# Tuning an antibody against 2,3-diketo-5-methylthiopentyl-1-phosphate enolase

Our target is 2,3-diketo-5-methylthiopentyl-1-phosphate enolase: MKVMNYIDVPPETIEEGARGVQIRWIITEEMGAKNFVMRHFEISPEGYTPLHSHDWEHEVFILNGNGIIVGDGAEKPFGQGDVIFVTGNELHQFKNSGDKTLSLLCLIPSKERCNL

Our starting binder is an antibody Fv: VH: EVQLVESGGGLVQPGGSLRLSCAASGFTVRNKSTNWVRQAPGKGLEWVGEIRSIMTLGTTHYAESVKGRFTISRDDSKNSLYLQMNSLKTEDTAVYYCARLAVSQGKPDNPDSNKSPWGQGTTVTVSS VL: DIVMTQTPLSLSVTPGQPASISCKSSQSLTYVKKAVFLNWVLQKPGQSPQRLIYEASNRDSGVPDRFSGSGSGTDFTLKISRVEAEDVGVYYCMQGSKLYTFGQGTKLEIK

This is the structural model for those sequences.
Amino acid sequence: MKVMNYIDVPPETIEEGARGVQIRWIITEEMGAKNFVMRHFEISPEGYTPLHSHDWEHEVFILNGNGIIVGDGAEKPFGQGDVIFVTGNELHQFKNSGDKTLSLLCLIPSKERCNL
Amino acid sequence: EVQLVESGGGLVQPGGSLRLSCAASGFTVRNKSTNWVRQAPGKGLEWVGEIRSIMTLGTTHYAESVKGRFTISRDDSKNSLYLQMNSLKTEDTAVYYCARLAVSQGKPDNPDSNKSPWGQGTTVTVSS
Amino acid sequence: DIVMTQTPLSLSVTPGQPASISCKSSQSLTYVKKAVFLNWVLQKPGQSPQRLIYEASNRDSGVPDRFSGSGSGTDFTLKISRVEAEDVGVYYCMQGSKLYTFGQGTKLEIK
């Protein structure tokens, strides 16, 4: 088993179609996670993730901050402690609507599971 | 400077196989969606397939006309993409381009992420 | 699949005159927050394609201001206010909302 603090994972900037987004790949297939991957996101004020769709789902837990999610033709606000499920093939984007850093956990299927 | 350079085109018989390469410079292919687009002689542009950035799991997608016959892959250590073409048909004769189609929205942090480079193309001829 | 239909398919223009190219999509390309998944691409004779316009109306770096794009939903237009000899080539609209689809192309020639 492994125990580590997420802050020790170097963040990467998402540059394609995003603004102010830092991602940490904290639990991955390389660590032996074969079914799903855990990622940590930090989104600065006025920041947003890419507006896109794909055939796998997101499972999201909002750790801190406030935002808006675009999904299935609607926009919905969210805040700390909210959980968000994005179905496959749903166009979606997460946006920071607050003046503080928005942070969230995002779980997605592994690449192996997505290609099944 | 953001660049894409294709290679590996040539003459091949129907039913044969060929692998095209696309070398990228000035950006990391791991972090950008990249596409193959082809143009048959005297015809328009036809999208062939894409490989997405690792942020969307590096998934691949294909036009129906090539699905099951063509495979896109990426080698991050060489900053390169590949198009493996199997069971080639005369209809696959075309110039093949590697390109970033970059159909995004908003004002991203890095202006280079909105660039849309195309390679010079490499010619594939499928004939007896 | 989203079908992209261009009109006209061929255009012959006297230098200095305007040109207009229409592109229609089978589904809306305009989404929440005015995201528009439409580009215009030019292929000059003997050259690789190059993007001219992104998000329906934004000129790429180095594209002259005589080129303008407009439209929303399913109807888009590329205009050249004063055609020059260097503008010859084939113009394609392209959608990126659901995978990618090119229009048939519009060949621009000088009379």

The target site includes an acidic loop spanning Glu12 to Glu16, aromatic residues such as Trp25, Phe41 and Trp56, and a nonpolar patch of Leu51, Val70 and Leu91. Numbering runs sequentially along each chain, without an antibody scheme. Every structure and effect here comes from a predictive model, with nothing measured in a lab. Each step is compared with the baseline, our best design so far.

## 1. Heavy-chain positions 57, 104 and 108

We begin with heavy-chain Leu57 to Phe in CDR-H2, plus Ser104 to Val and Pro108 to Gly in CDR-H3. The variant ranks worse. The model cannot place either antibody confidently on the target, so we have no contacts to explain why.

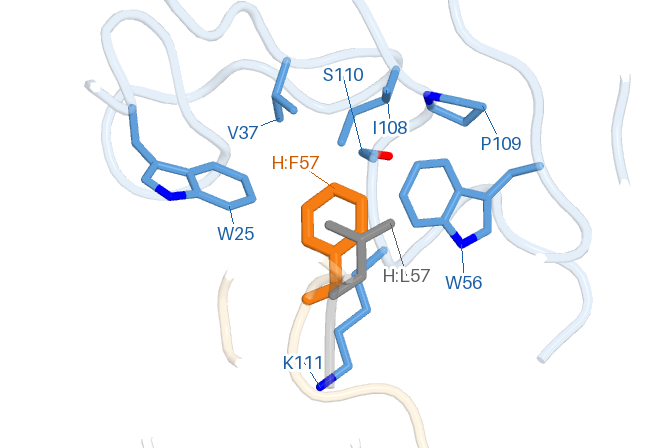
Heavy-chain Leu57 (old, gray) to Phe (new, orange), with target residues including Trp25, Trp56 and Ile108 in blue. The close-ups each come from a single predicted structure, whose polar contacts are dashed; only those that persist from model to model count as bonds in the text.

## 2. Heavy-chain positions 30, 56 and 105

Next comes one swap per heavy-chain CDR: Arg30 to Ser, Thr56 to Asn and Gln105 to Leu. Predicted affinity is lower. The docking remains uncertain, and we keep the start.

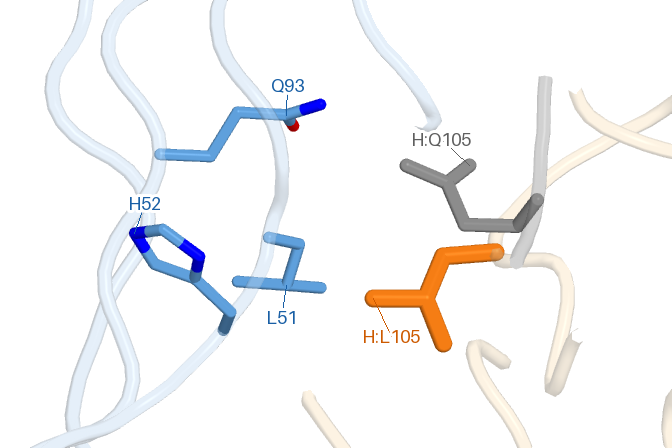
Heavy-chain Gln105 to Leu, with target Leu51, His52 and Gln93.

## 3. Heavy-chain positions 106 and 113

In CDR-H3, take heavy-chain Gly106 to Asp and Ser113 to Gly. The pair is predicted to diminish binding. Moving a glycine can alter loop flexibility, but without a reliable complex the cause stays open.

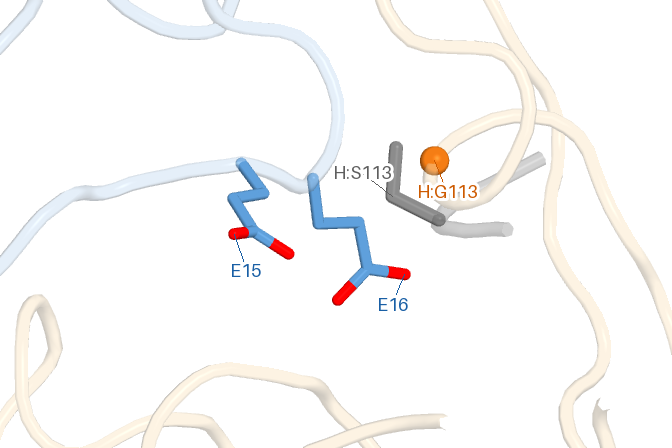
Heavy-chain Ser113 to Gly, with target Glu15 and Glu16.

## 4. Heavy-chain positions 33 and 113, light-chain 35

Heavy-chain Ser33 to Gly and Ser113 to Ile accompany light-chain Ala35 to Phe, in CDR-L1. By the model, this variant is less likely to bind. Again, no trustworthy interface emerges.

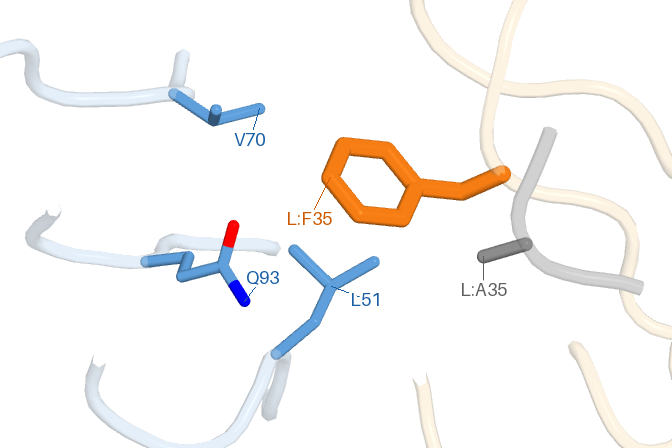
Light-chain Ala35 to Phe, with target Leu51, Val70 and Gln93.

## 5. Heavy-chain position 55

Here is a single CDR-H2 swap, heavy-chain Met55 to Leu. It is predicted to be harmful. A flexible nonpolar side chain becomes a branched one, but the unsettled docking offers no explanation.

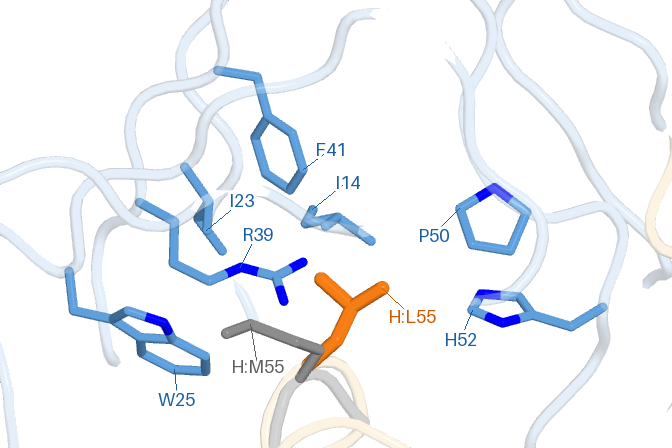
Heavy-chain Met55 to Leu, with target Ile14, Phe41, Pro50 and His52.

## 6. Heavy-chain positions 53 and 59, light-chain 32

Now consider heavy-chain Ser53 to Gly and Thr59 to Ser in CDR-H2, with light-chain Val32 to Ile in CDR-L1. The combination ranks worse, still with no dependable contacts to interpret.

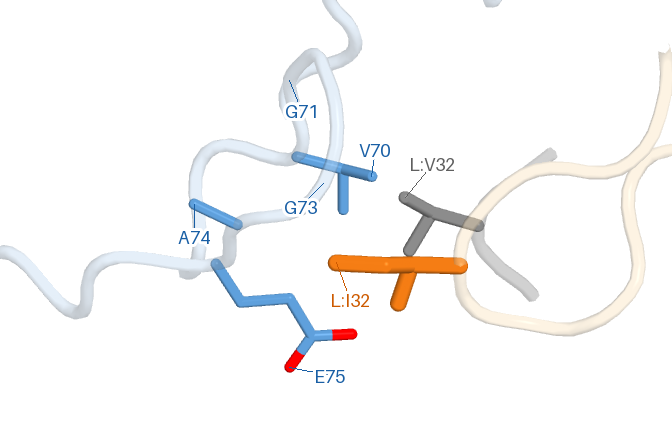
Light-chain Val32 to Ile, with target Val70, Gly73 and Ala74.

## 7. Heavy-chain position 109

Heavy-chain Asp109 to Arg reverses a charge in CDR-H3, and predicted affinity is lower. Placement is too uncertain to blame any particular charge pair. The start remains our baseline.

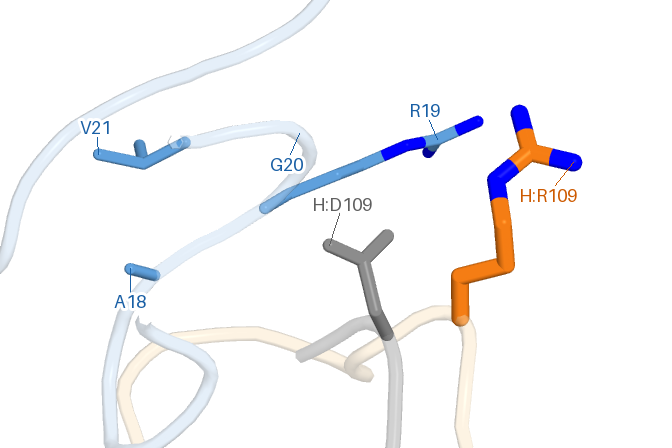
Heavy-chain Asp109 to Arg, with target Ala18, Arg19 and Gly20.

## 8. Heavy-chain position 32

In CDR-H1, we have heavy-chain Lys32 to Phe. It ranks far better and becomes the baseline.

For the first time the model settles on a complex, with the new ring lying against target Glu15 and Glu16. You might expect lysine to suit two glutamates, but glutamate also has nonpolar methylene groups that a ring can cover. That packing plausibly helps seat the antibody.

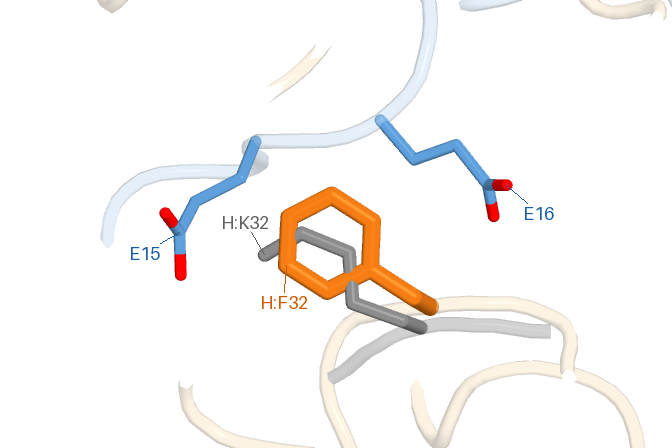
Heavy-chain Lys32 to Phe, with target Glu15 and Glu16.

## 9. Heavy-chain position 54, light-chain 32

Heavy-chain Ile54 to Lys comes with light-chain Val32 to Leu. Together they are predicted to boost binding, and both carry forward.

In CDR-H2, isoleucine only grazes target Trp25, whereas lysine rests against it and forms a salt bridge with target Glu12, using both its hydrocarbon stem and its charged tip. The light-chain leucine extends valine's contact with target Gly73 to Val70 and Ala74. Either swap could supply the gain, which comes despite light-chain Lys34 approaching the similarly charged target Lys95.

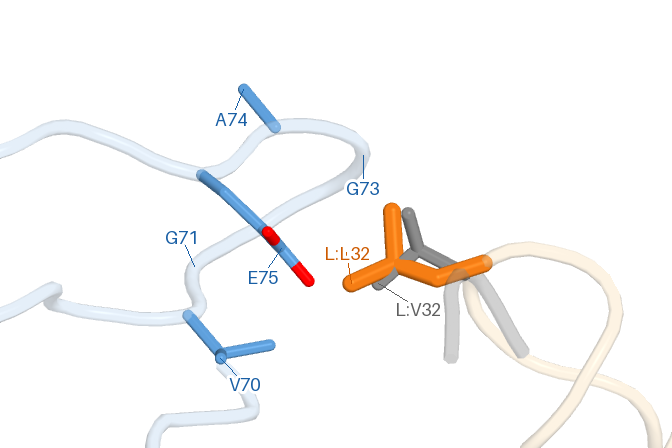
Light-chain Val32 to Leu, with target Val70, Gly73 and Ala74.

## 10. Heavy-chain positions 57 and 113

This step introduces two charges, heavy-chain Leu57 to Asp and Ser113 to Arg. Predicted affinity is far lower, so neither stays.

Leucine nestles against target Trp25, Trp56 and Ile108, while aspartate keeps only Trp56. A carboxylate probably suits those nonpolar surroundings poorly. Arginine trades serine's hydrogen bond to target Glu15 for a salt bridge, but heavy-chain Lys54 loses both its contacts. A new salt bridge, then, is no guarantee of a better interface.

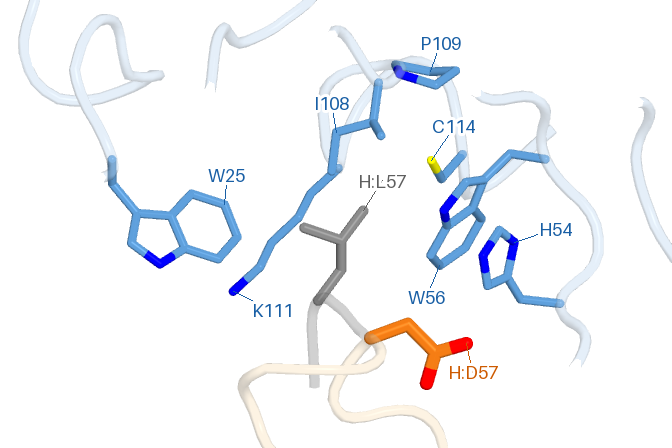
Heavy-chain Leu57 to Asp, with target Trp25, Trp56 and Ile108.

## 11. Heavy-chain position 52, light-chain 31

Next are heavy-chain Arg52 to Leu and light-chain Tyr31 to Ile. The pair is predicted to be harmful, and the baseline holds.

CDR-H2 loses the arginine's hydrogen bond to the backbone of target Ser53. In CDR-L1, tyrosine does two jobs: it packs against target Leu51, Val70 and Leu91, and hydrogen-bonds to the backbone of target Asp72 and Gly73. Isoleucine retains only Leu91. New hydrogen bonds elsewhere apparently fail to compensate.

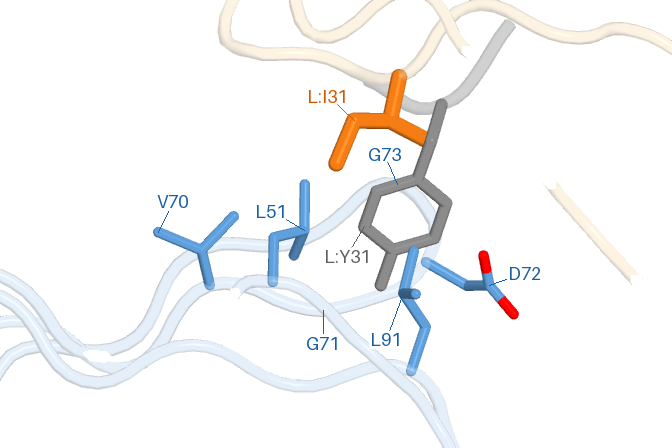
Light-chain Tyr31 to Ile, with target Leu51, Val70, Asp72, Gly73 and Leu91.

## 12. Heavy-chain positions 32, 52 and 58

Take heavy-chain Phe32 to Lys, Arg52 to Gln and Gly58 to Trp. The result is far less likely to bind, by the model, and is set aside.

The restored lysine forms a salt bridge with target Glu15, yet step 8 suggests that losing the ring is costly. Glutamine gives up the backbone hydrogen bond to target Ser53, and tryptophan, for all its bulk, merely brushes target Lys111, as glycine does.

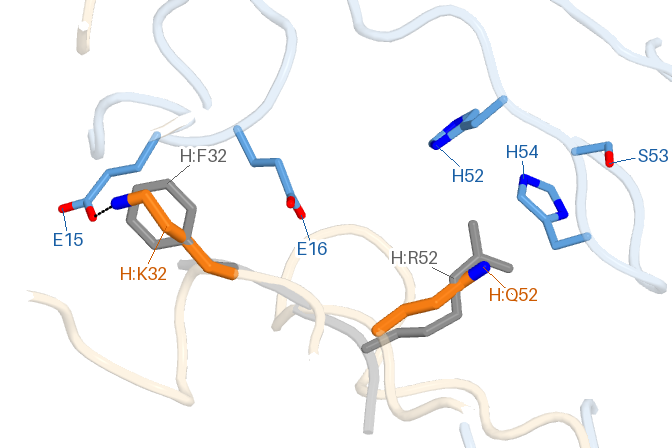
Heavy-chain Phe32 to Lys and Arg52 to Gln, with target Glu15, Glu16, Ser53 and His54.

## 13. Heavy-chain positions 52 and 53, light-chain 31

Heavy-chain Arg52 to Ala and Ser53 to Asp join light-chain Tyr31 to Gly. This ranks far worse, leaving the baseline unchanged.

The model can no longer dock the antibody with confidence. Removing the arginine and tyrosine probably costs two anchors, and the aspartate replaces a serine near target Glu16, where it could be repelled. We cannot separate these effects.

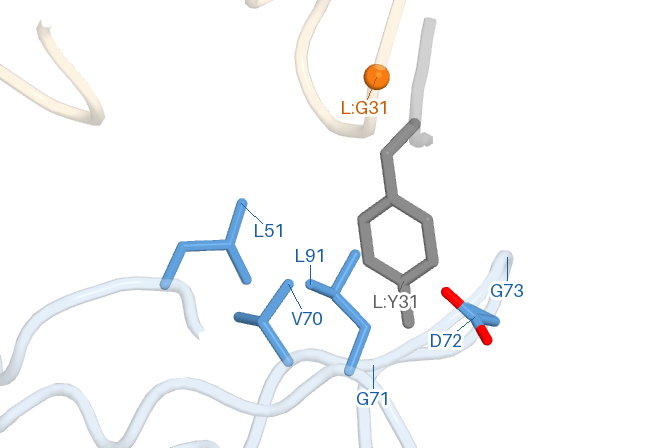
Light-chain Tyr31 to Gly, with target Leu51, Val70, Asp72, Gly73 and Leu91.

## 14. Heavy-chain positions 52 and 110

Heavy-chain Arg52 to Ser and Asn110 to Val are together predicted to diminish binding. We keep neither.

Heavy-chain position 110 only skims target Glu15 either way, while serine makes no lasting contact. Every replacement of this arginine has now accompanied a worse ranking, which suggests its hydrogen bond matters, although no step changes it alone.

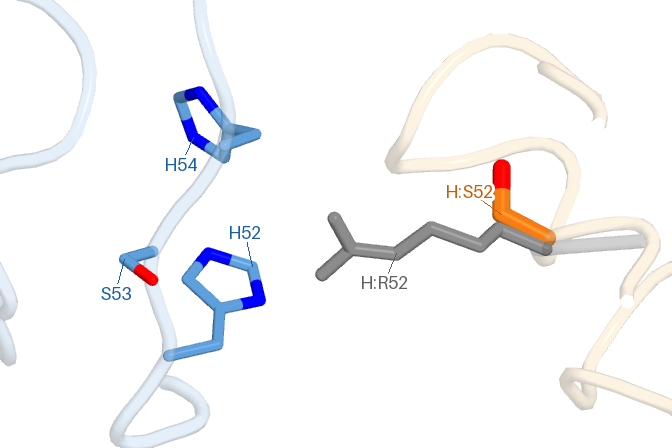
Heavy-chain Arg52 to Ser, with target His52, Ser53 and His54.

## 15. Heavy-chain position 55, light-chain 35 and 97

Heavy-chain Met55 to Leu returns, with light-chain Ala35 to Tyr and Ser97 to Leu. Predicted affinity is higher, and all three enter the baseline.

Where alanine hardly reaches target Leu51, tyrosine covers Leu51 and Val70 and hydrogen-bonds to target Glu75 and Lys95. A ring with a polar tip suits this mixed surface, making it the likeliest contributor, though it is not isolated. In CDR-L3, Leu97 gains only a glancing contact with target Leu91. Heavy-chain Leu55 keeps methionine's packing against target Ile14, Phe41 and Pro50 but loses His52. Since that swap alone ranks worse on the starting design, it may simply be tolerated here.

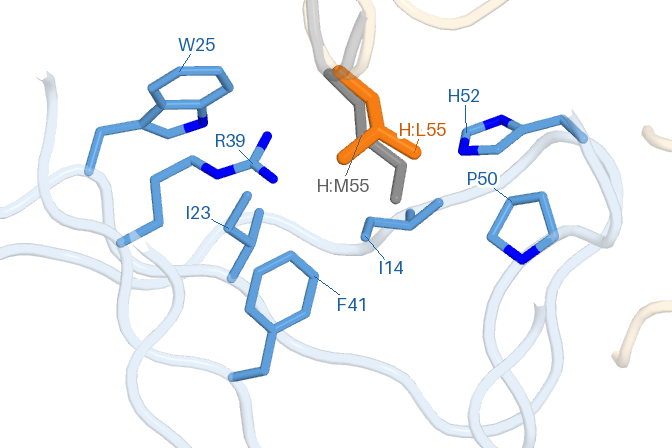
Heavy-chain Met55 to Leu, with target Ile14, Arg39, Phe41, Pro50 and His52.

## 16. Heavy-chain positions 104 and 113

In CDR-H3, heavy-chain Ser104 to Met pairs with Ser113 to Ala. They are predicted to be harmless, ranking about the same, and the baseline stays.

Methionine makes fuller contact than serine with target Glu16 and Gly17, and alanine still sits against target Glu15. The extra packing brings no evident gain.

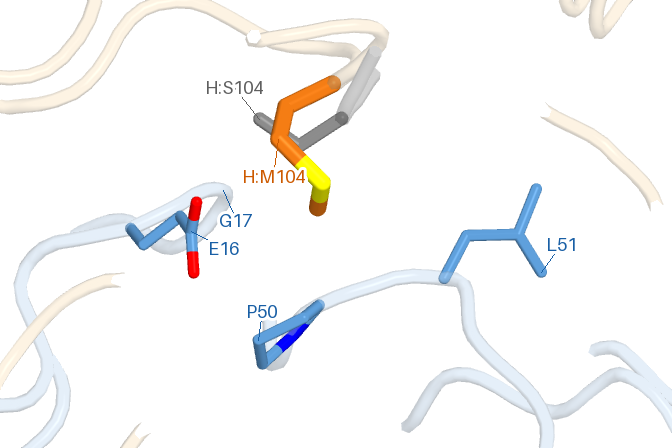
Heavy-chain Ser104 to Met, with target Glu16 and Gly17.

## What this target wants

Our overall best is the design from step 15: VH: EVQLVESGGGLVQPGGSLRLSCAASGFTVRNFSTNWVRQAPGKGLEWVGEIRSKLTLGTTHYAESVKGRFTISRDDSKNSLYLQMNSLKTEDTAVYYCARLAVSQGKPDNPDSNKSPWGQGTTVTVSS VL: DIVMTQTPLSLSVTPGQPASISCKSSQSLTYLKKYVFLNWVLQKPGQSPQRLIYEASNRDSGVPDRFSGSGSGTDFTLKISRVEAEDVGVYYCMQGLKLYTFGQGTKLEIK

It ranks far better than the start and has a confidently predicted interface. It carries heavy-chain Phe32, Lys54 and Leu55, with light-chain Leu32, Tyr35 and Leu97.

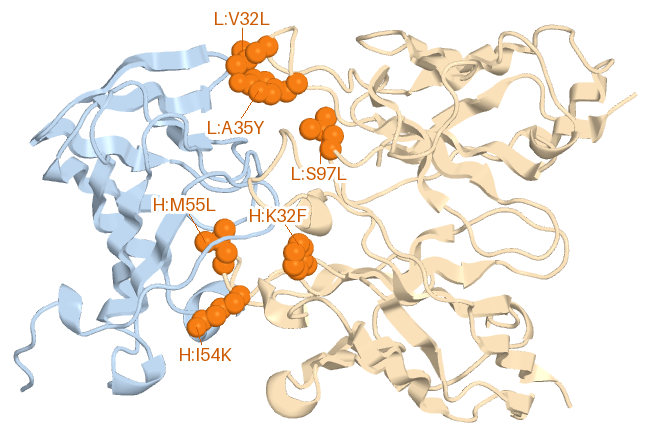
The whole final complex, with the target pale blue, the binder pale orange and side chains that differ from the start as orange spheres.

At the target's acidic loop, the predictions favor an aromatic ring at heavy-chain 32, our only gain traced to a single swap. They also favor a long, positive side chain at heavy-chain 54, reaching target Glu12 and Trp25. Elsewhere on the heavy chain, they support nonpolar residues at 55 and 57 against the target's aromatics, Arg52 bonding to its backbone, and Asp109, which pairs with target Arg19 in the final model.

On the light chain, they favor tyrosines at 31 and 35, combining packing on the nonpolar patch with hydrogen bonds at its edge, and leucine alongside at 32.

The predictions disfavor lysine at heavy-chain 32 and, judging from combined swaps, aspartate at heavy-chain 57 or the loss of heavy-chain Arg52 or light-chain Tyr31. Above all, they argue against giving up good packing merely to place a positive charge beside a glutamate.